# Side-chain changes in a minibinder against an Aspergillus But2 domain protein

Target, the Aspergillus ubiquitin 3 binding protein But2 C-terminal domain-containing protein (possibly one domain of it): MHFFKTISFLAALVSIATAVPAPSACTTIYPSIARVDAAQPVASYLPGFRVSQEANAAKKQDTFIEFTVPQGVWGCTLSYSIPAGTPVNTVGLAPVEVFSAGPLSRSPRGIDISWDYCPAPISLVGSVKFESGASNRVINSFACAGTMTYRLSISNGYSSKTSVEFAQAPGVGLRMSYNC

Starting design, a 74-residue minibinder: NAEEAKKIMRMLRRIFARQFGDDSADSWSDEEVSERLLARLREAGLLDAFLAGDKSPFGPHEVRALGALVEARQ

Structure prediction before any mutation:
Amino acid sequence: MHFFKTISFLAALVSIATAVPAPSACTTIYPSIARVDAAQPVASYLPGFRVSQEANAAKKQDTFIEFTVPQGVWGCTLSYSIPAGTPVNTVGLAPVEVFSAGPLSRSPRGIDISWDYCPAPISLVGSVKFESGASNRVINSFACAGTMTYRLSISNGYSSKTSVEFAQAPGVGLRMSYNC
Amino acid sequence: NAEEAKKIMRMLRRIFARQFGDDSADSWSDEEVSERLLARLREAGLLDAFLAGDKSPFGPHEVRALGALVEARQ
């Protein structure tokens, strides 16, 4: 009799712990970011947004972005925003392709990926041509998942020297919005 | 295969540089890297800890490469 009543109290406590409502506001979040470099194939902790290649697609650099998305939100939309006056350093004309990818490996020091050990691209989900000057564009929308990871690379259809580099930060660059 | 062995050796050089703050391994042969890395990890107590299951000083790809080195030397 006492044992049965104790179980009932624990069930009630679990119900209270699960009463927190899901976020409902239109929200924009910013990614964790990590860069890989074919010329430094085991280097990790490379900062900043850069995608590039030399002629004949040599010495590629790719950037990964990863979003942690709350449970119970909808309409996960990947976009980018470049405010007026933000430096965007570009060489060449090739577009940047956006691929879905698996989650990024981590060590005690943070995201730990390298050219030799990073997620392969899964599906092409968009193409972006970053331009000088203010811009704000939607790339694609997805069903929300707890972790959403993307690999950005100079388009495989081009062999020309190309680079795109800018300071990714809150309010600048790649972002995800939900419940909008 | 030969490509996977190259990746392992690049990772072993990275372990040396990261753990000891010393990029000398970039100039060593693969054999020298293997020998000196194990010796320096032993001196630091990290090799015995690794063999006992304490992988915490290393990332997951470092663990795989160091494991391959240890296995090859048995």

The site lies in target loops and comprises P41, V42, S44 and Y45, the stretch from S105 to R109, and D112, D116 and Y117. It mixes nonpolar surface, hydroxyl groups and charges of both signs, and the binder faces it with helices 1 and 5.

All structures and shifts in binding are computed predictions, and none has been checked by experiment. Each variant is built on and compared with the current lead, which is initially the starting design.

## R64W

Binder R64, in helix 5, only grazes target Y117. Assessed for binding to the target, the R64W variant is predicted to bind far less strongly than the current lead. No reliable bound arrangement emerges, so a poor fit for the bulky indole is only a possible explanation.

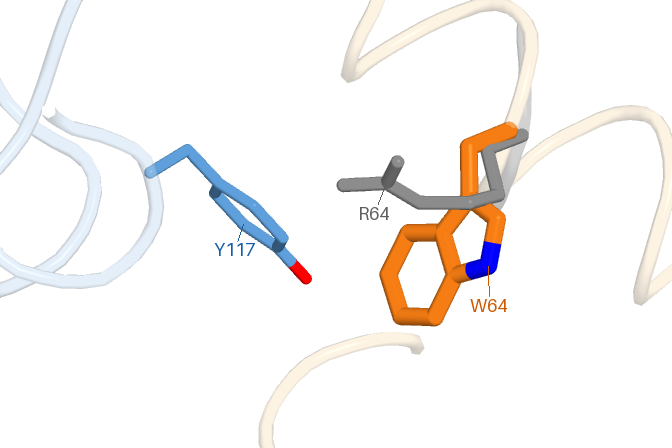
Close-up of R64W with target Y117, showing the old side chain in gray, the new one in orange and the target residue in blue. Throughout, dashed lines are the polar contacts of just the one model drawn; the description keeps to bonds found in a majority of the models.

## R10Y

Binder R10, in helix 1, rests against target P41 and V42 and forms a salt bridge with target D116. The takeaway for R10Y is that predicted binding deteriorates sharply. The binder cannot be placed with confidence. Tyrosine offers packing surface but no positive charge, so loss of the salt bridge is a likely cause.

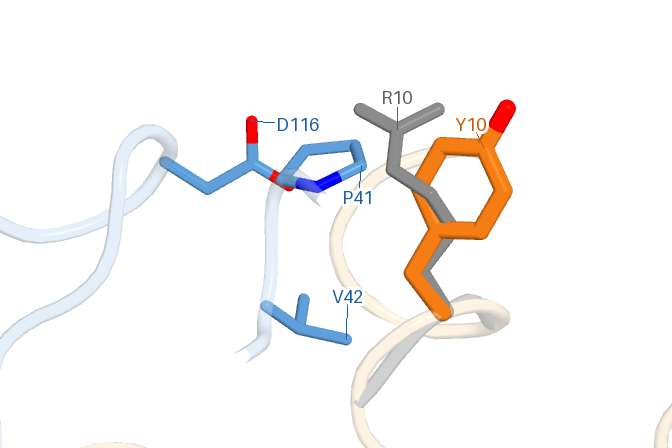
R10Y laid onto the earlier design's pose, with target P41, V42 and D116.

## R10K

This change keeps a positive charge where binder R10 meets target P41, V42 and D116. Modelled in complex with the target, R10K is seemingly a much weaker binder. Its placement is also uncertain. Charge alone appears insufficient, which suggests a need for arginine's longer reach or its flat, hydrogen-bonding guanidinium group.

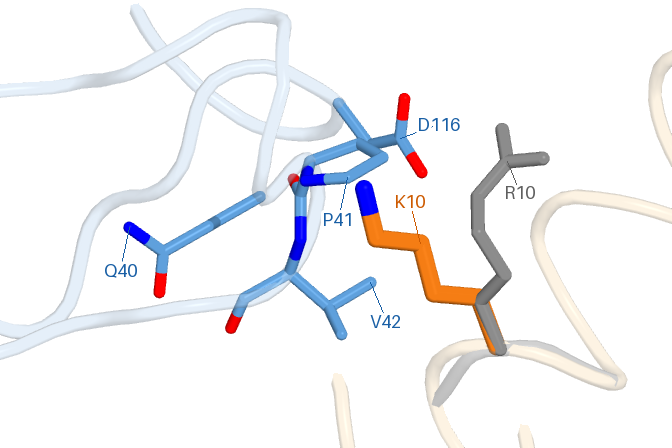
R10K laid onto the earlier design's pose, with target Q40, P41, V42 and D116.

## E4Q+K7R+P60Y+R64N

In binder helix 1, E4 brushes target Y117 and K7 lies against target D116. In helix 5, P60 lightly contacts target S105, R106 and D112, and R64 grazes target Y117. The combined variant is expected to bind far less strongly than the current lead. It yields no dependable complex, and the loss cannot be assigned to any one change.

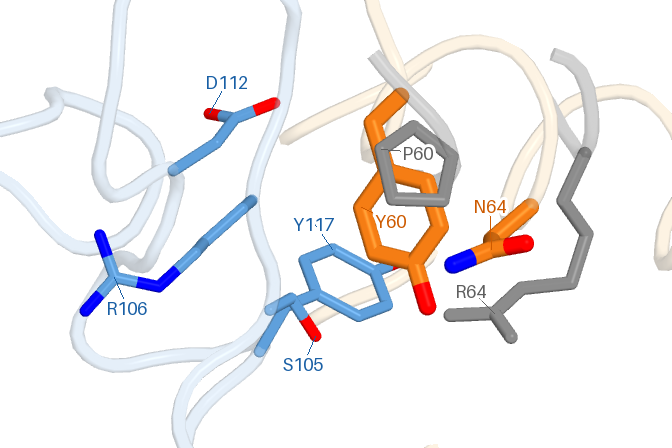
P60Y and R64N, with target S105, R106, D112 and Y117.

## R10L

Leucine replaces the binder arginine that links target P41 and V42 with target D116. For R10L, computed binding deteriorates greatly. No convincing binding mode is found. Leucine could suit the nonpolar pair but cannot pair with aspartate; together with the tyrosine and lysine results, this suggests that arginine's shape and charge both matter.

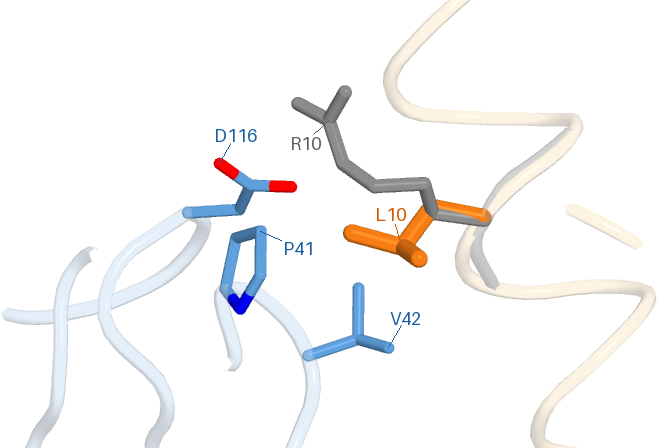
R10L laid onto the earlier design's pose, with target P41, V42 and D116.

## V33L

Binder V33, in helix 3, has no persistent contact with the target. The modelled V33L variant is seemingly a stronger binder and becomes the current lead. L33 also stays off the interface, but the backbone of binder P57 gains a hydrogen bond to target R109. The larger side chain may adjust the binder's internal packing and thus the position of that loop.

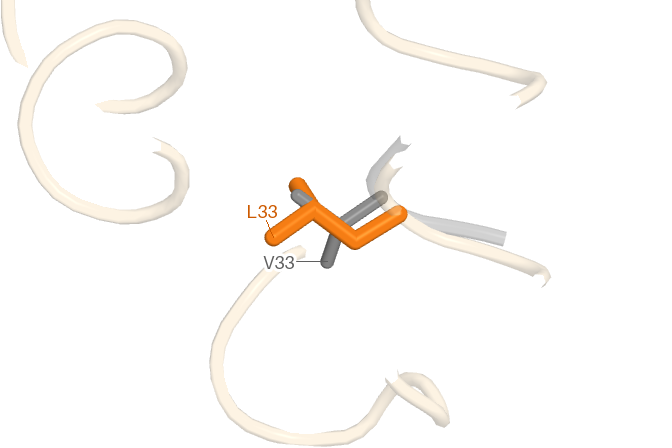
V33L, with no target residue close enough to be drawn.

## I8Q

Binder I8, in helix 1, makes only marginal contact with target Y117. The I8Q variant is predicted to bind less strongly than the current lead. Q8 keeps that light contact, while binder R18 stops packing against target R109. A polar residue here may subtly alter how helix 1 sits.

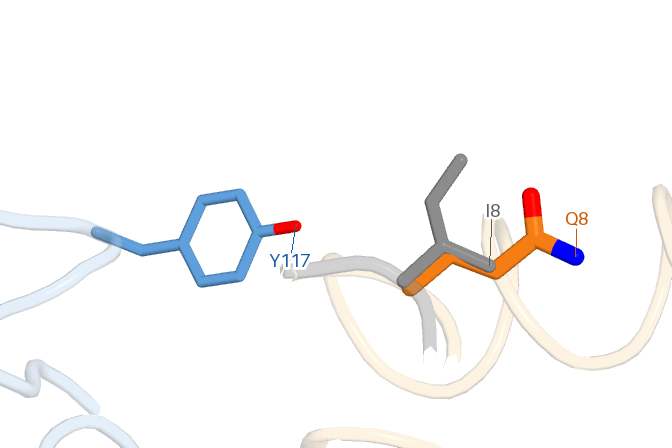
I8Q, with target Y117.

## R18K+P57V+P60G+E62D

Three of these binder residues engage target R109: R18 in helix 1 lies against it despite their like charges, loop residue P57 accepts a backbone hydrogen bond, and E62 in helix 5 forms a salt bridge. Binder P60 skims target R106 and S107. The takeaway for this set is a steep fall in predicted binding. The bound geometry is unresolved. Disruption around R109 or added flexibility from glycine could contribute, but neither is isolated.

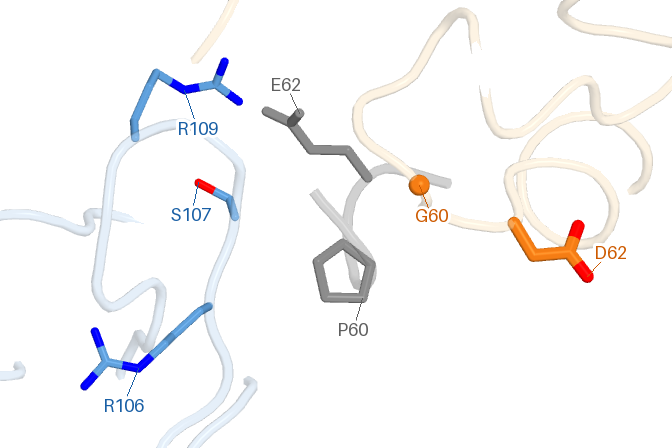
E62D and P60G laid onto the earlier design's pose, with target R106, S107 and R109.

## V63A

Binder V63 sits in helix 5 without consistently touching the target. Modelled in the complex, V63A appears to be a weaker binder. A63 makes no steady contact either, yet packing between binder R18 and target R109 is lost. The effect is presumably indirect, perhaps through altered packing within the binder.

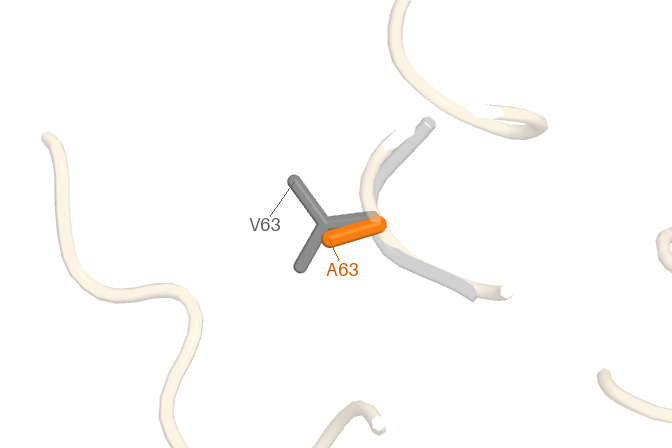
V63A, with no target residue near enough to be shown.

## D23P+K55E+V63A+V70I

Binder D23 lies in helix 2, K55 in a loop, and V63 and V70 in helix 5; none holds a lasting target contact. The variant is predicted to bind more strongly than the current lead, and all four changes are carried forward with V33L.

The new residues also remain off the interface. Binder P60 now packs against target R106, while target R109 loses its hydrogen bond to binder P57 and its salt bridge to binder E62. A small structural adjustment may underlie the gain. Because V63A alone is unfavorable, the other changes apparently offset or alter its effect, although none can be credited individually.

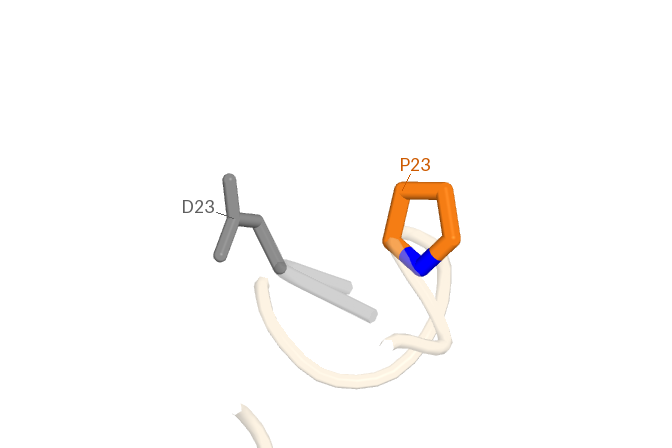
D23P, with no target residue close enough to be drawn.

## R14P

Binder R14, in helix 1, packs against target V42, hydrogen-bonds to its backbone and to target S44, and forms a salt bridge with target D112, close to the like-charged target R109. For R14P, predicted binding deteriorates severely. No trustworthy placement results. Proline cannot supply those polar contacts and probably distorts the helix as well.

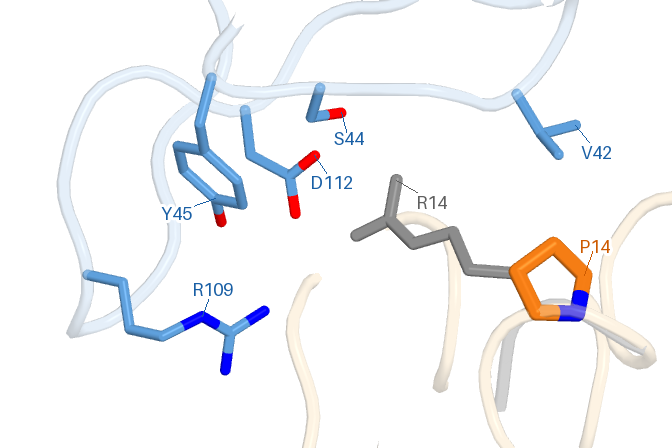
R14P laid onto the earlier design's pose, with target V42, S44, Y45, R109 and D112.

## I8W

A large aromatic side chain replaces binder I8, which just reaches target Y117. The modelled I8W variant is seemingly a far weaker binder. W8 still only grazes Y117, so the extra surface adds no real packing with the target. The contacts do not explain the size of the loss.

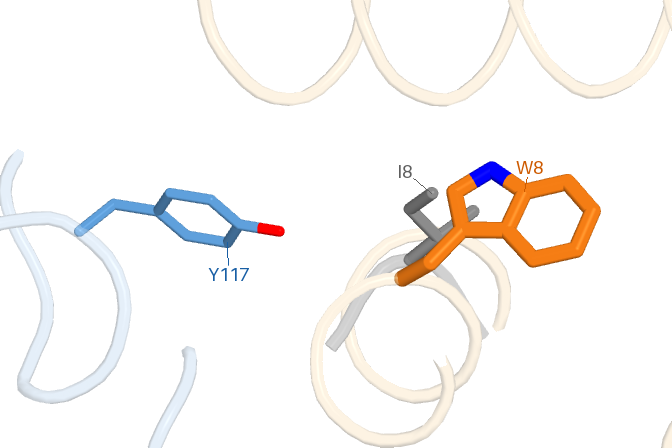
I8W, with target Y117.

## K7A+I8A+R14M+P57Q

Binder K7 lies against target D116 and Y117, and binder R14 engages target V42, S44 and D112. Binder I8 and P57 lightly touch target Y117 and R109, respectively. This variant is computed to bind far less strongly than the current lead.

The binder shifts on the site. Its A7 meets target V42, A8 has no steady contact, M14 rests on target S44, and Q57 makes a backbone hydrogen bond to target R109. Binder P60 and H61 gain contacts with target S105 and D112, respectively, and binder R18 is no longer close to the charge of R109. Binder R10, however, loses target P41 and its salt bridge to D116. The new contacts probably cannot replace the salt bridges of R10 and R14, though no single change is isolated.

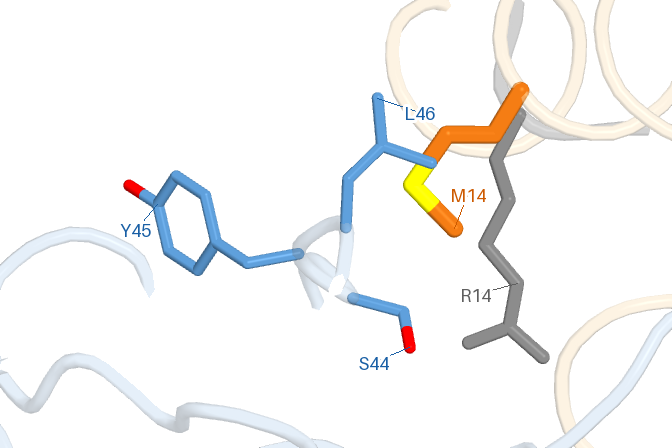
R14M with the old binder laid onto the new pose, showing target S44, Y45 and L46.

## H61N

Binder H61, in helix 5, hydrogen-bonds to target S105 and sits against target Y117. The takeaway for H61N is that expected binding deteriorates sharply. N61 retains the Y117 contact but not the hydrogen bond, and binder P60 loses its packing against target R106 and S107. Binder E62 regains a salt bridge with target R109 but approaches the like-charged target D112. Asparagine may be too short to hold helix 5 against this loop.

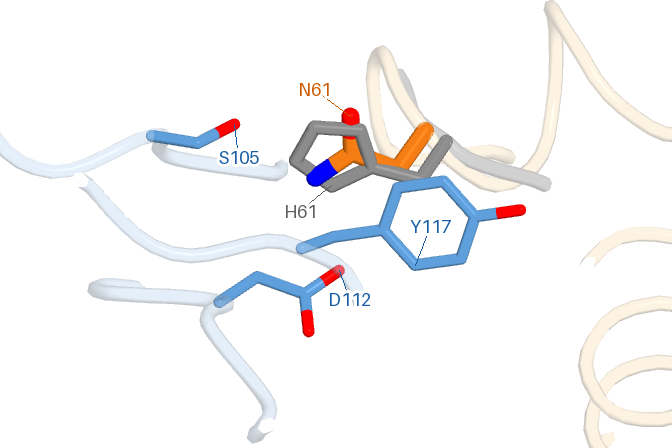
H61N, with target S105, D112 and Y117.

## I8V+A17E+P23D+H61N

Binder I8 brushes target Y117, and binder H61 contacts target S105 and Y117. Binder A17 in helix 1 and P23 in helix 2, which here reverts to aspartate, have no stable target contacts. Modelled with the target, the variant appears to be a much weaker binder. Its position on the site is undetermined. H61N is damaging alone and may be enough to account for this, leaving the other changes unresolved.

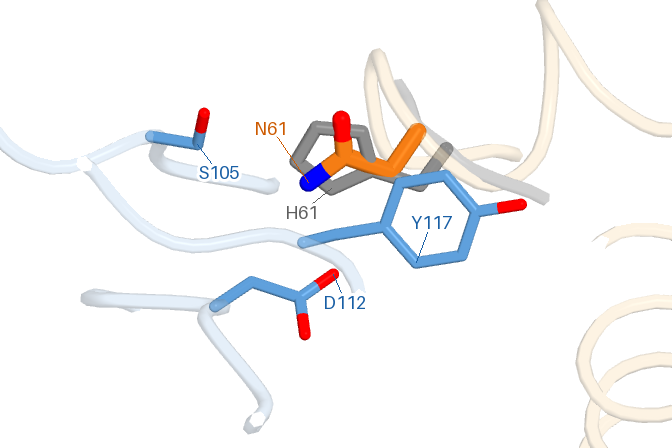
The H61N change of this variant, with target S105, D112 and Y117.

## R14K

Lysine preserves the charge of binder R14, which contacts target V42, S44 and D112. The R14K variant is predicted to bind far less strongly than the current lead. K14 keeps both V42 interactions and the D112 salt bridge but lacks the S44 hydrogen bond. Binder P60 also loses its packing against target R106, while binder E62 pairs with target R109. Arginine's branched head probably bridges more partners at once than a single amino group can.

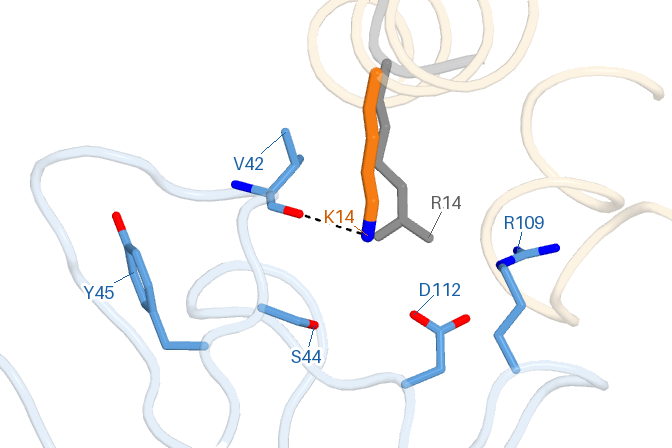
R14K, with target V42, S44, Y45, R109 and D112.

## I8V+M11S+R18N+F58W

In binder helix 1, M11 nestles against target V42 and Y117, R18 lies along target R109, and I8 grazes target Y117. Binder loop residue F58 just reaches target P108. For this combination, computed binding deteriorates greatly. No well-defined complex is obtained. Serine is probably too small and polar to replace methionine's packing, but the other changes may contribute too.

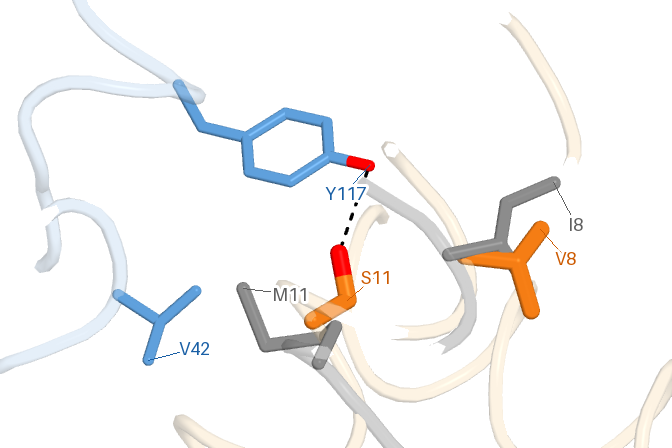
M11S and I8V, with target V42 and Y117.

## I8A

This change trims binder I8, at the edge of target Y117, to a methyl group. The modelled I8A variant is seemingly a weaker binder. A8 retains the glancing contact, so the interface offers no direct explanation. As glutamine, tryptophan and alanine all fare worse, a medium-sized nonpolar residue may best support helix 1.

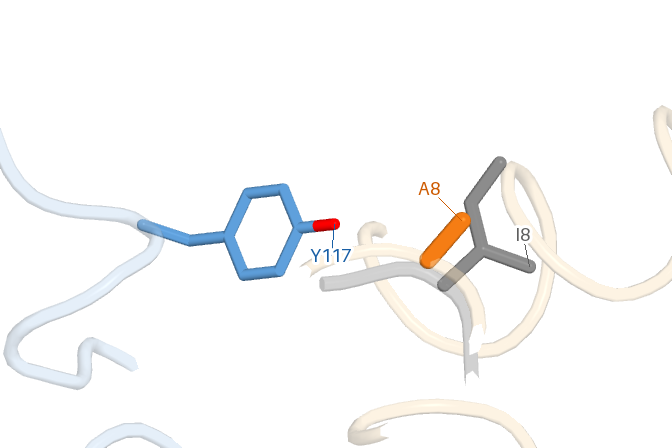
I8A, with target Y117.

## The resulting design

The best design overall is D23P+V33L+K55E+V63A+V70I. It is predicted to bind far better than the starting design, with a confidently modelled interface, although none of the changed residues steadily contacts the target.

Final sequence: NAEEAKKIMRMLRRIFARQFGDPSADSWSDEELSERLLARLREAGLLDAFLAGDESPFGPHEARALGALIEARQ

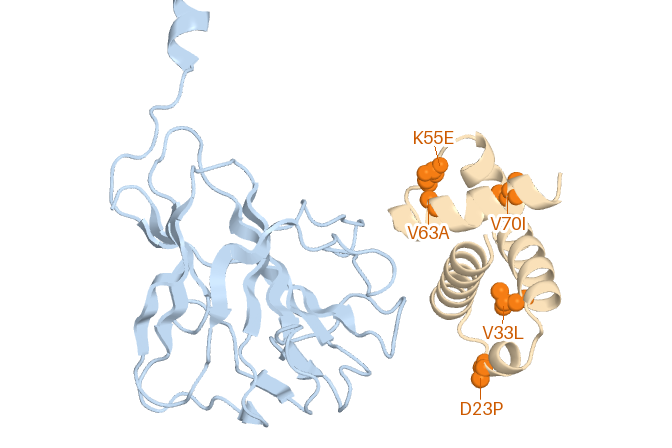
The whole final complex, with the target in pale blue, the binder in pale orange and the side chains that differ from the start as orange spheres.

## What this target wants from a binder

The predictions favor arginines at binder positions 10 and 14, each combining packing against target V42 with a salt bridge, to target D116 and D112 respectively. They also favor histidine at binder position 61, linking target S105 and Y117, and isoleucine at position 8. Binder K7, M11, R18 and P60 supply further packing, but they are changed only in combinations, so their individual requirements are less certain.

The predictions argue against lysine or the uncharged residues tried at positions 10 and 14, asparagine at 61, and tryptophan at the peripheral positions 8 and 64. An extra contact is not sufficient in itself, since the salt bridge from binder E62 to target R109 reappears in variants predicted to be much weaker. The favored design keeps its interface side chains and gains through particular changes away from the site, whose value can depend on the changes that accompany them.